Substitutions in a minibinder against a HIT domain-containing protein

The target was a HIT domain-containing protein.

Target sequence: MPIDATKPYDDDNIFAKILREEIPSTKVYEDEWAYAFEDINPQAENHTLVIPKGRYVSWDDFSASASAEEIAGFVRAVGHVAREKGLVEPGYRALANVGPHAGQEVPHLHVHIFGGEPLGPMIWKR

Starting binder sequence: MSEEDRKKAKILLKFLNEILEEIDDEILNKLVEMFAEKKGVKNLTEEIIEYIKNYYLSTLRRRRRKAKKLLAQ

Predicted starting complex, target first:
Amino acid sequence: MPIDATKPYDDDNIFAKILREEIPSTKVYEDEWAYAFEDINPQAENHTLVIPKGRYVSWDDFSASASAEEIAGFVRAVGHVAREKGLVEPGYRALANVGPHAGQEVPHLHVHIFGGEPLGPMIWKR
Amino acid sequence: MSEEDRKKAKILLKFLNEILEEIDDEILNKLVEMFAEKKGVKNLTEEIIEYIKNYYLSTLRRRRRKAKKLLAQ
């Protein structure tokens, strides 16, 4: 179910549990600022999620309150993952969904990296 | 891809197809129990059990896709 991205951070969300190793994930990359793992319901040949290690519900609170170091580290991690996966030359899509109109289902900021195949239009035509 | 690599990918693909045909809720429940025991997790909610089951299925399906991709080269 889509979440209300304006609510306070909930430490019991599944991505928080992944960071605490309470539930399993397939690690792709990790550094001081970010953790990347395979989406368990992939929507493309490559579907990797990149999350900050800090307690941020969405792009909104992250962009408003994260430190410069957290922002830089997170953005660099997204790029690193795309490069390690060989996605730069063919191209990829990186996006974050915010709130119910975008269908955000986990209240922890995550950037999707889709690639490995042609991805179709950005938004399905009405 | 070498002939040896292609042979290995075919064997892996057959194996994964067979596992994915046989895997059921009973097997998935046992995998959840094994994870919980290994990690010392004691309070599994229905949401967490479902997540772990999907994690194992996703892992097998991803490996199957990789094997198929190798054979298509």
């Amino acid at each position: 179910m889509p979440i209300d991205a304006t609510k306070p951070y909930d430490d019991d969300n599944i991505f928080a549990k992944i960071l605490r190793e309470e539930i399993p994930s397939t690690k792709v990359y990790e550094d001081e600022w970010a953790y990347a793992f395979e989406d368990i319901n992939p929507q493309a040949e490559n579907h990797t999620l990149v999350i900050p290690k800090g307690r941020y519900v969405s792009w909104d609170d992250f962009s408003a309150s994260a430190s410069a170091e957290e922002i830089a580290g997170f953005v660099r991690a997204v790029g690193h993952v795309a490069r390690e996966k060989g996605l730069v030359e063919p191209g990829y899509r990186a996006l974050a969904n915010v709130g119910p109109h975008a269908g955000q289902e986990v209240p922890h900021l995550h950037v999707h990296i889709f690639g490995g195949e042609p991805l179709g239009p950005m938004i399905w035509k009405r | 891809m070498s002939e040896e690599d292609r042979k290995k990918a075919k064997i892996l693909l057959k194996f994964l197809n067979e596992i994915l045909e046989e895997i059921d809720d009973e097997i998935l429940n046992k995998l959840v129990e094994m994870f919980a025991e290994k990690k010392g997790v004691k309070n599994l909610t229905e949401e967490i059990i479902e997540y772990i089951k999907n994690y194992y299925l996703s892992t097998l399906r991803r490996r199957r896709r990789k094997a198929k991709k190798l054979l298509a080269q």

All structures and binding outcomes described here were predicted by computation, and none was measured in an assay.

The first candidate put Lys39Leu/Ile52Leu/Tyr55Pro/Arg65Ile into the starting binder, the initial parent. Lys39 and Arg65 had formed salt bridges with target Glu21 and Glu45, Ile52 had rested on target Pro24, and Tyr55 had covered target Pro24, Ser25 and Ile40. Predicted binding was far weaker, with no reliable docking. Proline within helix 3 probably disturbed the backbone, although removing a ring and two charges could also have mattered.

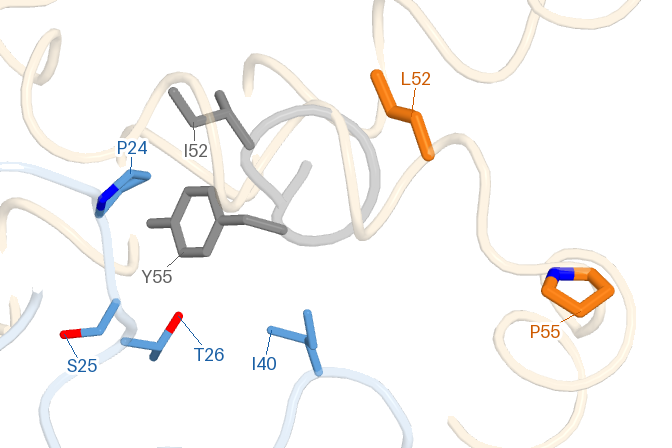
Tyr55Pro/Ile52Leu overlaid on the parent's pose, with old side chains gray, new ones orange, and target Pro24, Ser25, Thr26 and Ile40 blue. Here and below, any dashes link polar atoms that lie close in one sampled model; only those that persist from model to model count as bonds in the text.

Phe35Met/Tyr51Lys changed two aromatic residues. Phe35, on helix 2, had lain against target Glu22, Ile23 and Pro24. Tyr51, on helix 3, had contacted target Ile14, Ile23, Pro24 and Ile40 and hydrogen-bonded to the Pro24 backbone. Computed binding went down sharply, and the binder could not be placed with confidence. Burying a lysine among isoleucines would be costly, though its effect was not separated from the methionine's.

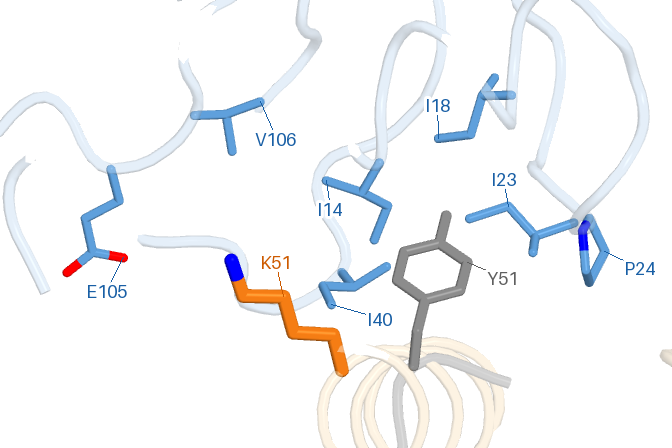
Tyr51Lys with target Ile14, Ile18, Ile23, Pro24 and Ile40.

Tyr51Phe/Lys69Arg altered the same tyrosine and a helix 3 lysine that had paired with target Glu45. This combination was predicted to be deleterious. Arg69 kept the salt bridge, and Phe51 still met target Ile14, Ile23 and Ile40, but it neither touched nor hydrogen-bonded to Pro24. The missing hydroxyl seemed the likelier cause, although it was not tested alone.

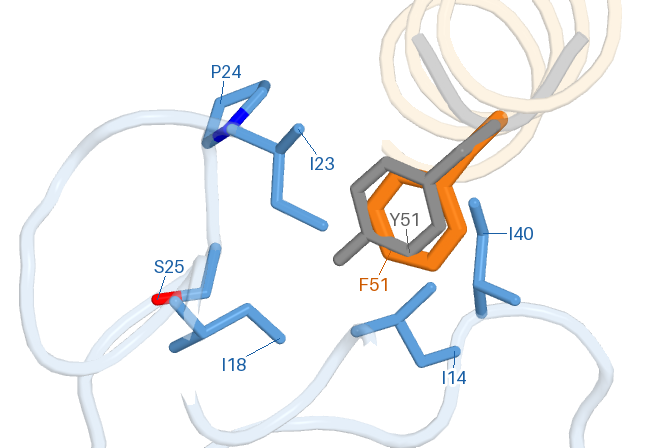
Tyr51Phe among target Ile14, Ile23, Pro24 and Ile40.

Next came Lys39Glu/Glu47Gln. Lys39, on helix 2, had paired with target Glu21, while Glu47, on helix 3, had only grazed target Ile14. The modelled interface deteriorated. Gln47 settled against Ile14 and Tyr51 reached target Ile18, but Glu39 found no lasting partner, and binder Phe35, Ile48 and Ile52 lost contact with target Glu22, Ile23 and Pro24, respectively. Placing an acid near two target glutamates plausibly pushed the binder away from that loop.

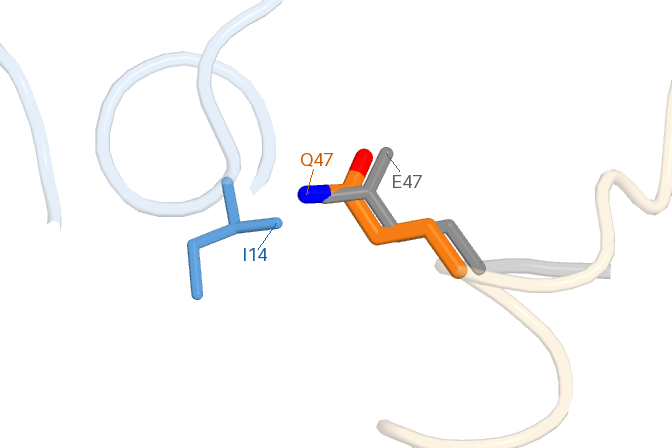
Glu47Gln beside target Ile14.

Tyr55Ser/Arg62Leu replaced the ring over target Pro24, Ser25 and Ile40, together with a helix 3 arginine that had hydrogen-bonded to target Thr26 and leaned on target Glu38. By the model, this candidate was much less likely to bind, and no dependable pose emerged. Presumably serine covered too little surface, while leucine could not supply the hydrogen bond.

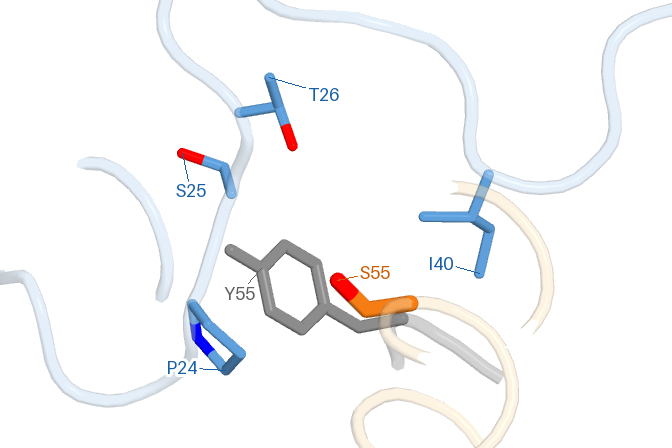
Tyr55Ser with target Pro24, Ser25, Thr26 and Ile40.

In Val41Asn/Tyr55Leu, the same ring was exchanged along with a loop valine that had brushed target Glu22. The pair was predicted to be strongly deleterious and left the binder's placement uncertain. Leucine is hydrophobic and favors helices, so position 55 may have needed a flat ring in particular, though the loop substitution could share the blame.

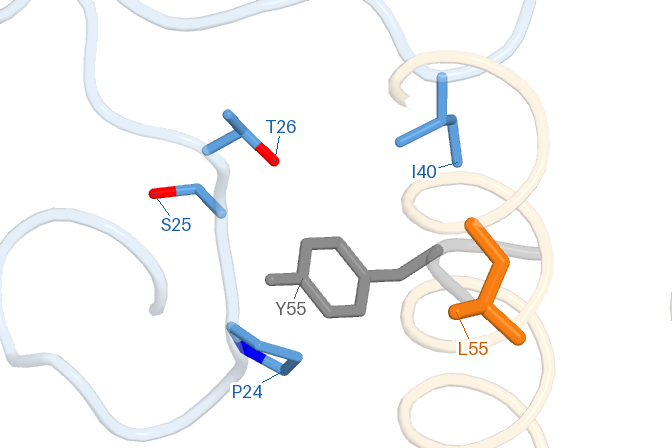
Tyr55Leu superimposed on the parent's pose, near target Pro24, Ser25, Thr26 and Ile40.

Asp5Lys/Lys10Arg/Ala36Asn/Tyr55His combined another replacement of Tyr55 with substitutions at three positions in helices 1 and 2 that had made no persistent target contact. Computed binding fell steeply, again without a well-defined complex. Histidine's smaller, more polar ring may have suited target Pro24 and Ile40 poorly, and the other changes might have affected the binder's fold.

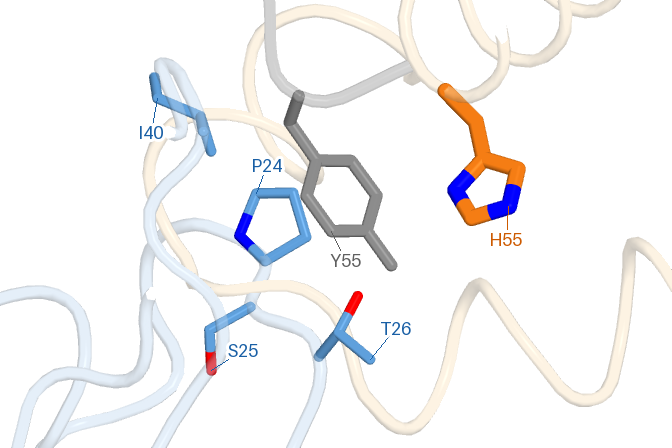
Tyr55His laid onto the parent's pose, with target Pro24, Ser25, Thr26 and Ile40.

The following candidate carried Phe35Val/Ser58Gln/Arg62Glu/Arg65Lys. Phe35 had covered the target loop from Glu22 to Pro24. Along helix 3, Ser58 had touched target Ile40 and hydrogen-bonded to its backbone, Arg62 had engaged target Thr26 and Glu38, and Arg65 had paired with target Glu45. Predicted binding was weaker. Lys65 preserved its salt bridge, and Gln58 met target Ile40 and Pro42 without the hydrogen bond. Val35 and Glu62 disengaged, and binder Lys39 lost its bridge to target Glu21. Valine was probably too short and Glu62 repelled by target Glu38, and new packing elsewhere against target Ile14, Ile18 and Ile40 evidently did not compensate.

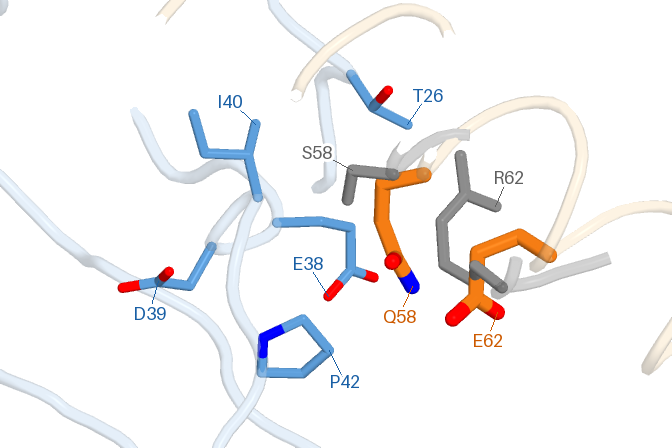
Ser58Gln/Arg62Glu with target Thr26, Glu38, Ile40 and Pro42.

Phe35Ile/Lys39Met/Tyr51Phe/Lys69Leu changed both rings that had touched target Ile23 and Pro24, and the lysines paired with target Glu21 and Glu45. The modelled interface deteriorated severely, leaving no trustworthy pose. The likely explanation was cumulative, since the side chains could no longer provide two salt bridges, a hydrogen bond and one aromatic face.

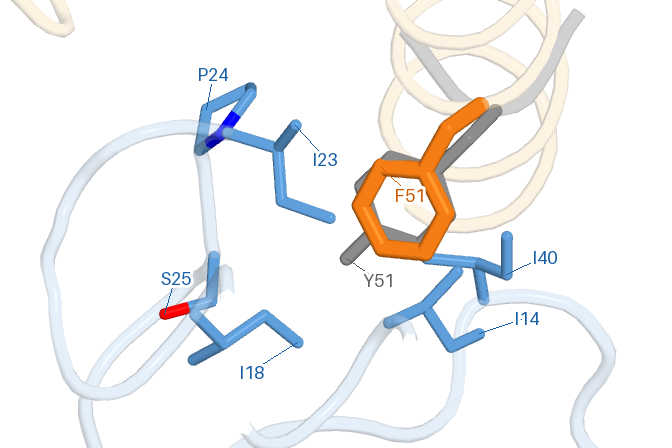
Tyr51Phe overlaid on the parent's pose, among target Ile14, Ile23, Pro24 and Ile40.

Asn54Arg/Tyr55Phe altered neighbors on helix 3. Asn54 had made only glancing contact with target Ile40, while Tyr55 had covered target Pro24, Ser25 and Ile40. Computed binding went up, and this candidate became the parent. Arg54 lay against Ile40, and Phe55 kept the tyrosine's contacts while adding target Thr26. The hydroxyl at position 55 thus appeared dispensable, and arginine's long aliphatic stem probably offered Ile40 more surface. Either substitution could have supplied the gain.

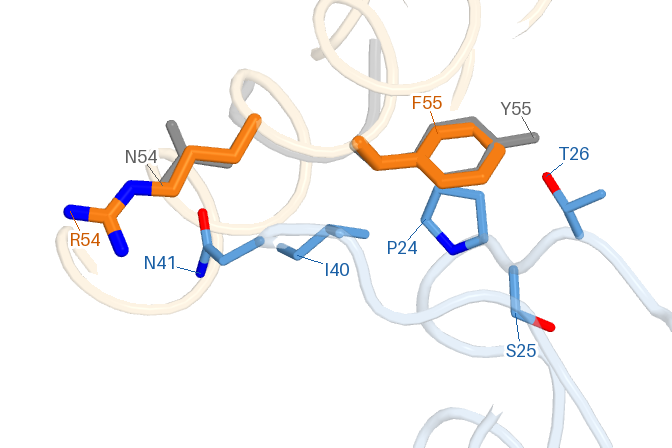
Asn54Arg/Tyr55Phe with target Pro24, Ser25, Thr26, Ile40 and Asn41.

On this parent, Phe35Gln/Lys39Glu/Phe55Val/Arg65Lys replaced two rings touching target Pro24, the lysine paired with target Glu21, and an arginine that now only skimmed target Glu45. Predicted binding was much weaker, and no convincing arrangement was found. Loss of aromatic packing and repulsion at position 39 were both plausible causes, in keeping with earlier candidates.

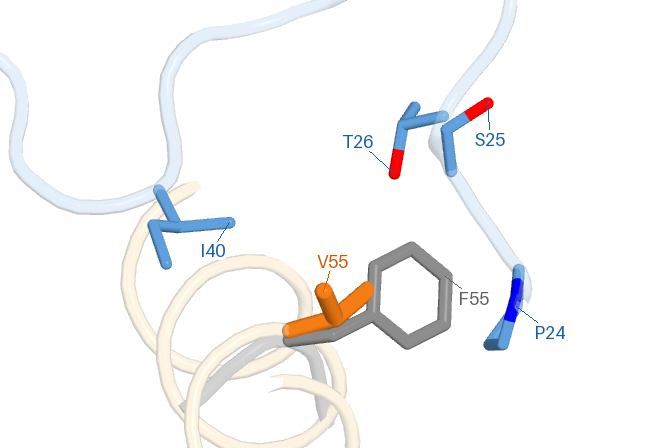
Phe55Val beside target Pro24, Ser25, Thr26 and Ile40.

Phe35Gly/Tyr51Phe/Arg62Lys/Arg65Val followed. In the parent, Phe35 covered target Glu22 to Pro24, and Tyr51 sat among target Ile14, Ile23 and Ile40, by now without its hydrogen bond. Arg62 engaged target Thr26 and Glu38, and Arg65 lightly touched target Glu45. The set was predicted to be highly deleterious. Phe51 retained the isoleucines and added target Ile18, and Lys62 traded Thr26 for a salt bridge with Glu38. However, Gly35 and Val65 made no stable contacts, and binder Lys39 and Ser58 lost their polar links to target Glu21 and Ile40. Glycine may have both left a gap and loosened helix 2.

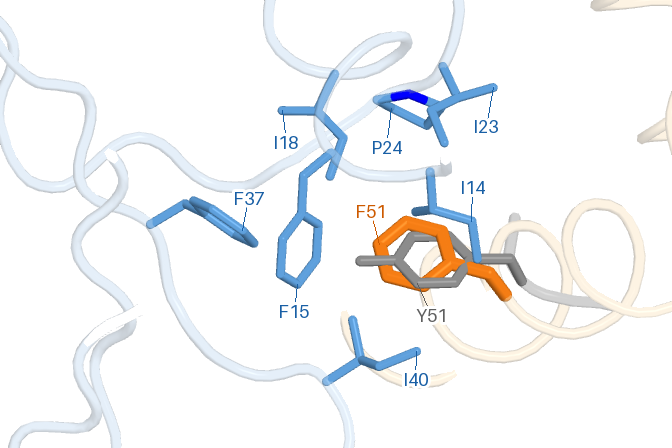
Tyr51Phe with target Ile14, Ile18, Ile23, Pro24 and Ile40.

Phe35Tyr/Thr45Ser/Ile48Ser/Ile52Met centered on the region around target Ile23. Phe35 had touched target Glu22, Ile23 and Pro24, Ile48 had met target Lys17 and Ile23, and Ile52 had met target Ile23 and Pro24. The binder's loop residue Thr45 had lacked a regular partner. The modelled interface improved, and all four substitutions passed into the new parent. Tyr35 stayed on Ile23 and Pro24 while hydrogen-bonding to the backbone of target Glu21. Both serines hydrogen-bonded to target Lys17, Ser48 still touched Ile23, and Met52 preserved the isoleucine's contacts. Binder Glu47 and Tyr51 also gained packing against target Ile14 and Ile18, respectively. Adding hydrogen bonds while retaining most of the hydrophobic contact probably explained the gain, though no single substitution could be credited.

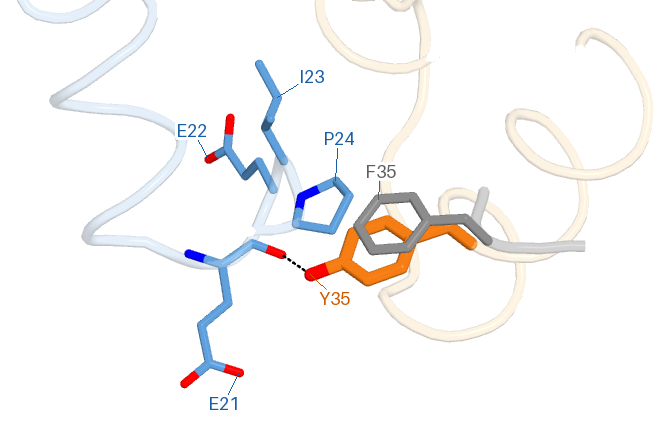
Phe35Tyr with target Glu21, Glu22, Ile23 and Pro24.

Val41His/Leu44Lys/Ser48Tyr/Tyr51Ile was then introduced. In the binder's loop, Val41 had rested on target Glu22 and Leu44 had scarcely reached it. Ser48 had engaged target Lys17 and Ile23, and Tyr51 had spanned target Ile14, Ile18, Ile23 and Ile40. The model made this candidate far less likely to bind. His41 hydrogen-bonded to the target backbone at Glu21 and Glu22, and binder Glu47 paired with target Lys17, but Lys44 had no steady partner. Tyr48 lost the bond to Lys17, Ile51 reached only Ile14 and Ile23, and binder Tyr35 and Lys39 both lost their links to Glu21. Isoleucine was apparently unable to span the hydrophobic patch, and the new loop contacts may have displaced more useful ones.

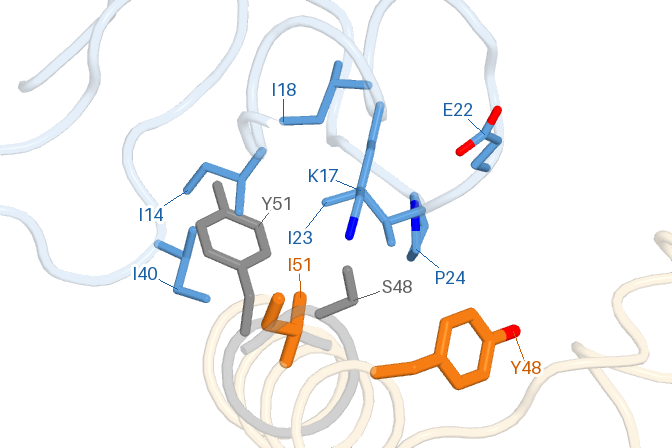
Ser48Tyr/Tyr51Ile with target Ile14, Lys17, Ile18, Ile23 and Ile40.

Met1Pro/Lys68Arg changed the binder's first residue and one late in helix 3, neither of which had consistently touched the target. The pair was predicted to be neutral, and the parent was retained. Both new residues also stayed clear of the target, which probably explained the lack of effect.

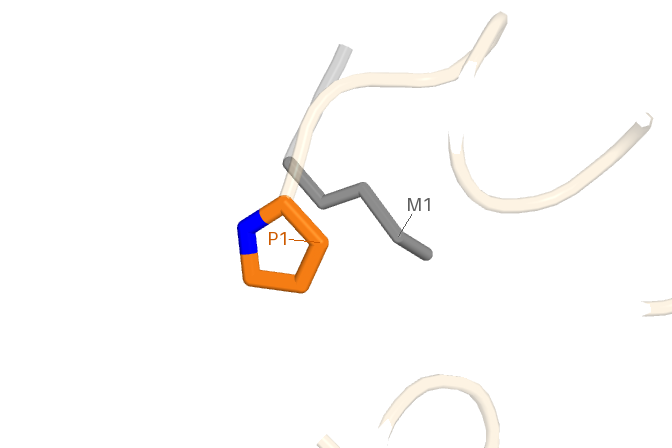
Met1Pro, with no target residue near enough to draw.

Asn29Asp/Leu70Ile involved positions in helices 2 and 3 that had no sustained target contact. Computed binding was essentially unchanged, so these substitutions were not carried forward. Neither replacement engaged the target, and the binder presumably tolerated their similar sizes.

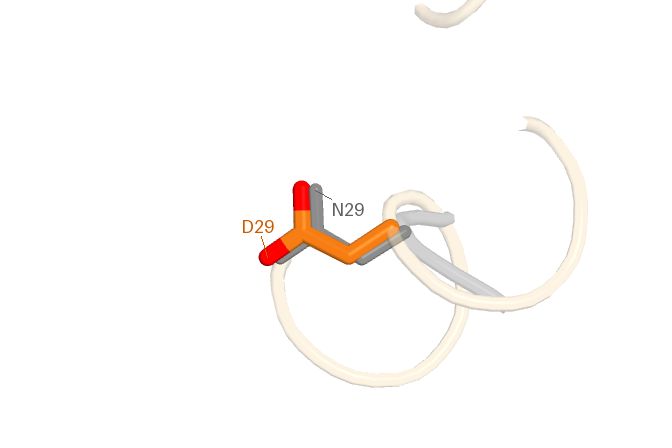
Asn29Asp, with no target residue close enough to show.

The best design was therefore the parent carrying Phe35Tyr/Thr45Ser/Ile48Ser/Ile52Met/Asn54Arg/Tyr55Phe. Its predicted binding was far stronger than that of the starting binder, and its interface was modelled with confidence.

Final binder sequence: MSEEDRKKAKILLKFLNEILEEIDDEILNKLVEMYAEKKGVKNLSEESIEYMKRFYLSTLRRRRRKAKKLLAQ

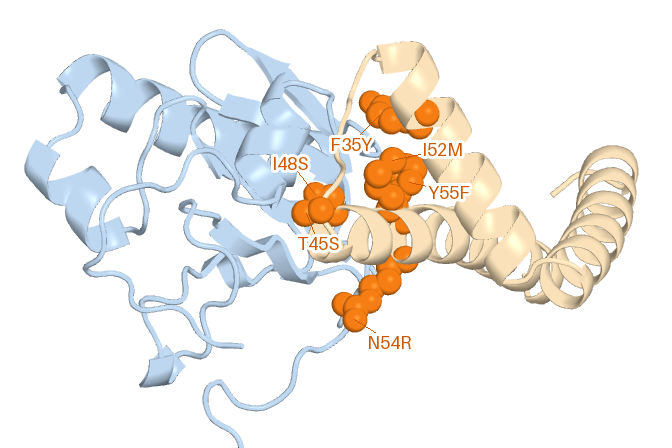
The final complex, with the target pale blue, the binder pale orange, and side chains that differ from the start as orange spheres.

Overall, the predictions favored a binder that laid aromatic rings over the target's hydrophobic patch of Ile14, Ile18, Ile23, Pro24 and Ile40. On the binder, this meant a tyrosine at 51 spanning the isoleucines, a phenylalanine at 55 over target Pro24 and Ile40, and a tyrosine at 35 that also bonded to the target backbone. Binder Val41, Glu47, Met52 and Arg54 extended the packing. Around that center, the model favored small hydrogen-bonding side chains, with serines at 45 and 48 for target Lys17 and at 58 for the backbone of target Ile40. It also favored basic residues at 39, 62 and 69, facing target Glu21, Glu38 and Glu45, respectively.

Predicted binding went down in every candidate with a nonaromatic residue at binder position 35, anything but tyrosine at 51, anything but tyrosine or phenylalanine at 55, or an acid at 39 or 62. Those were the choices to avoid, with the caution that substitutions always came in groups, so each positional preference remained an inference.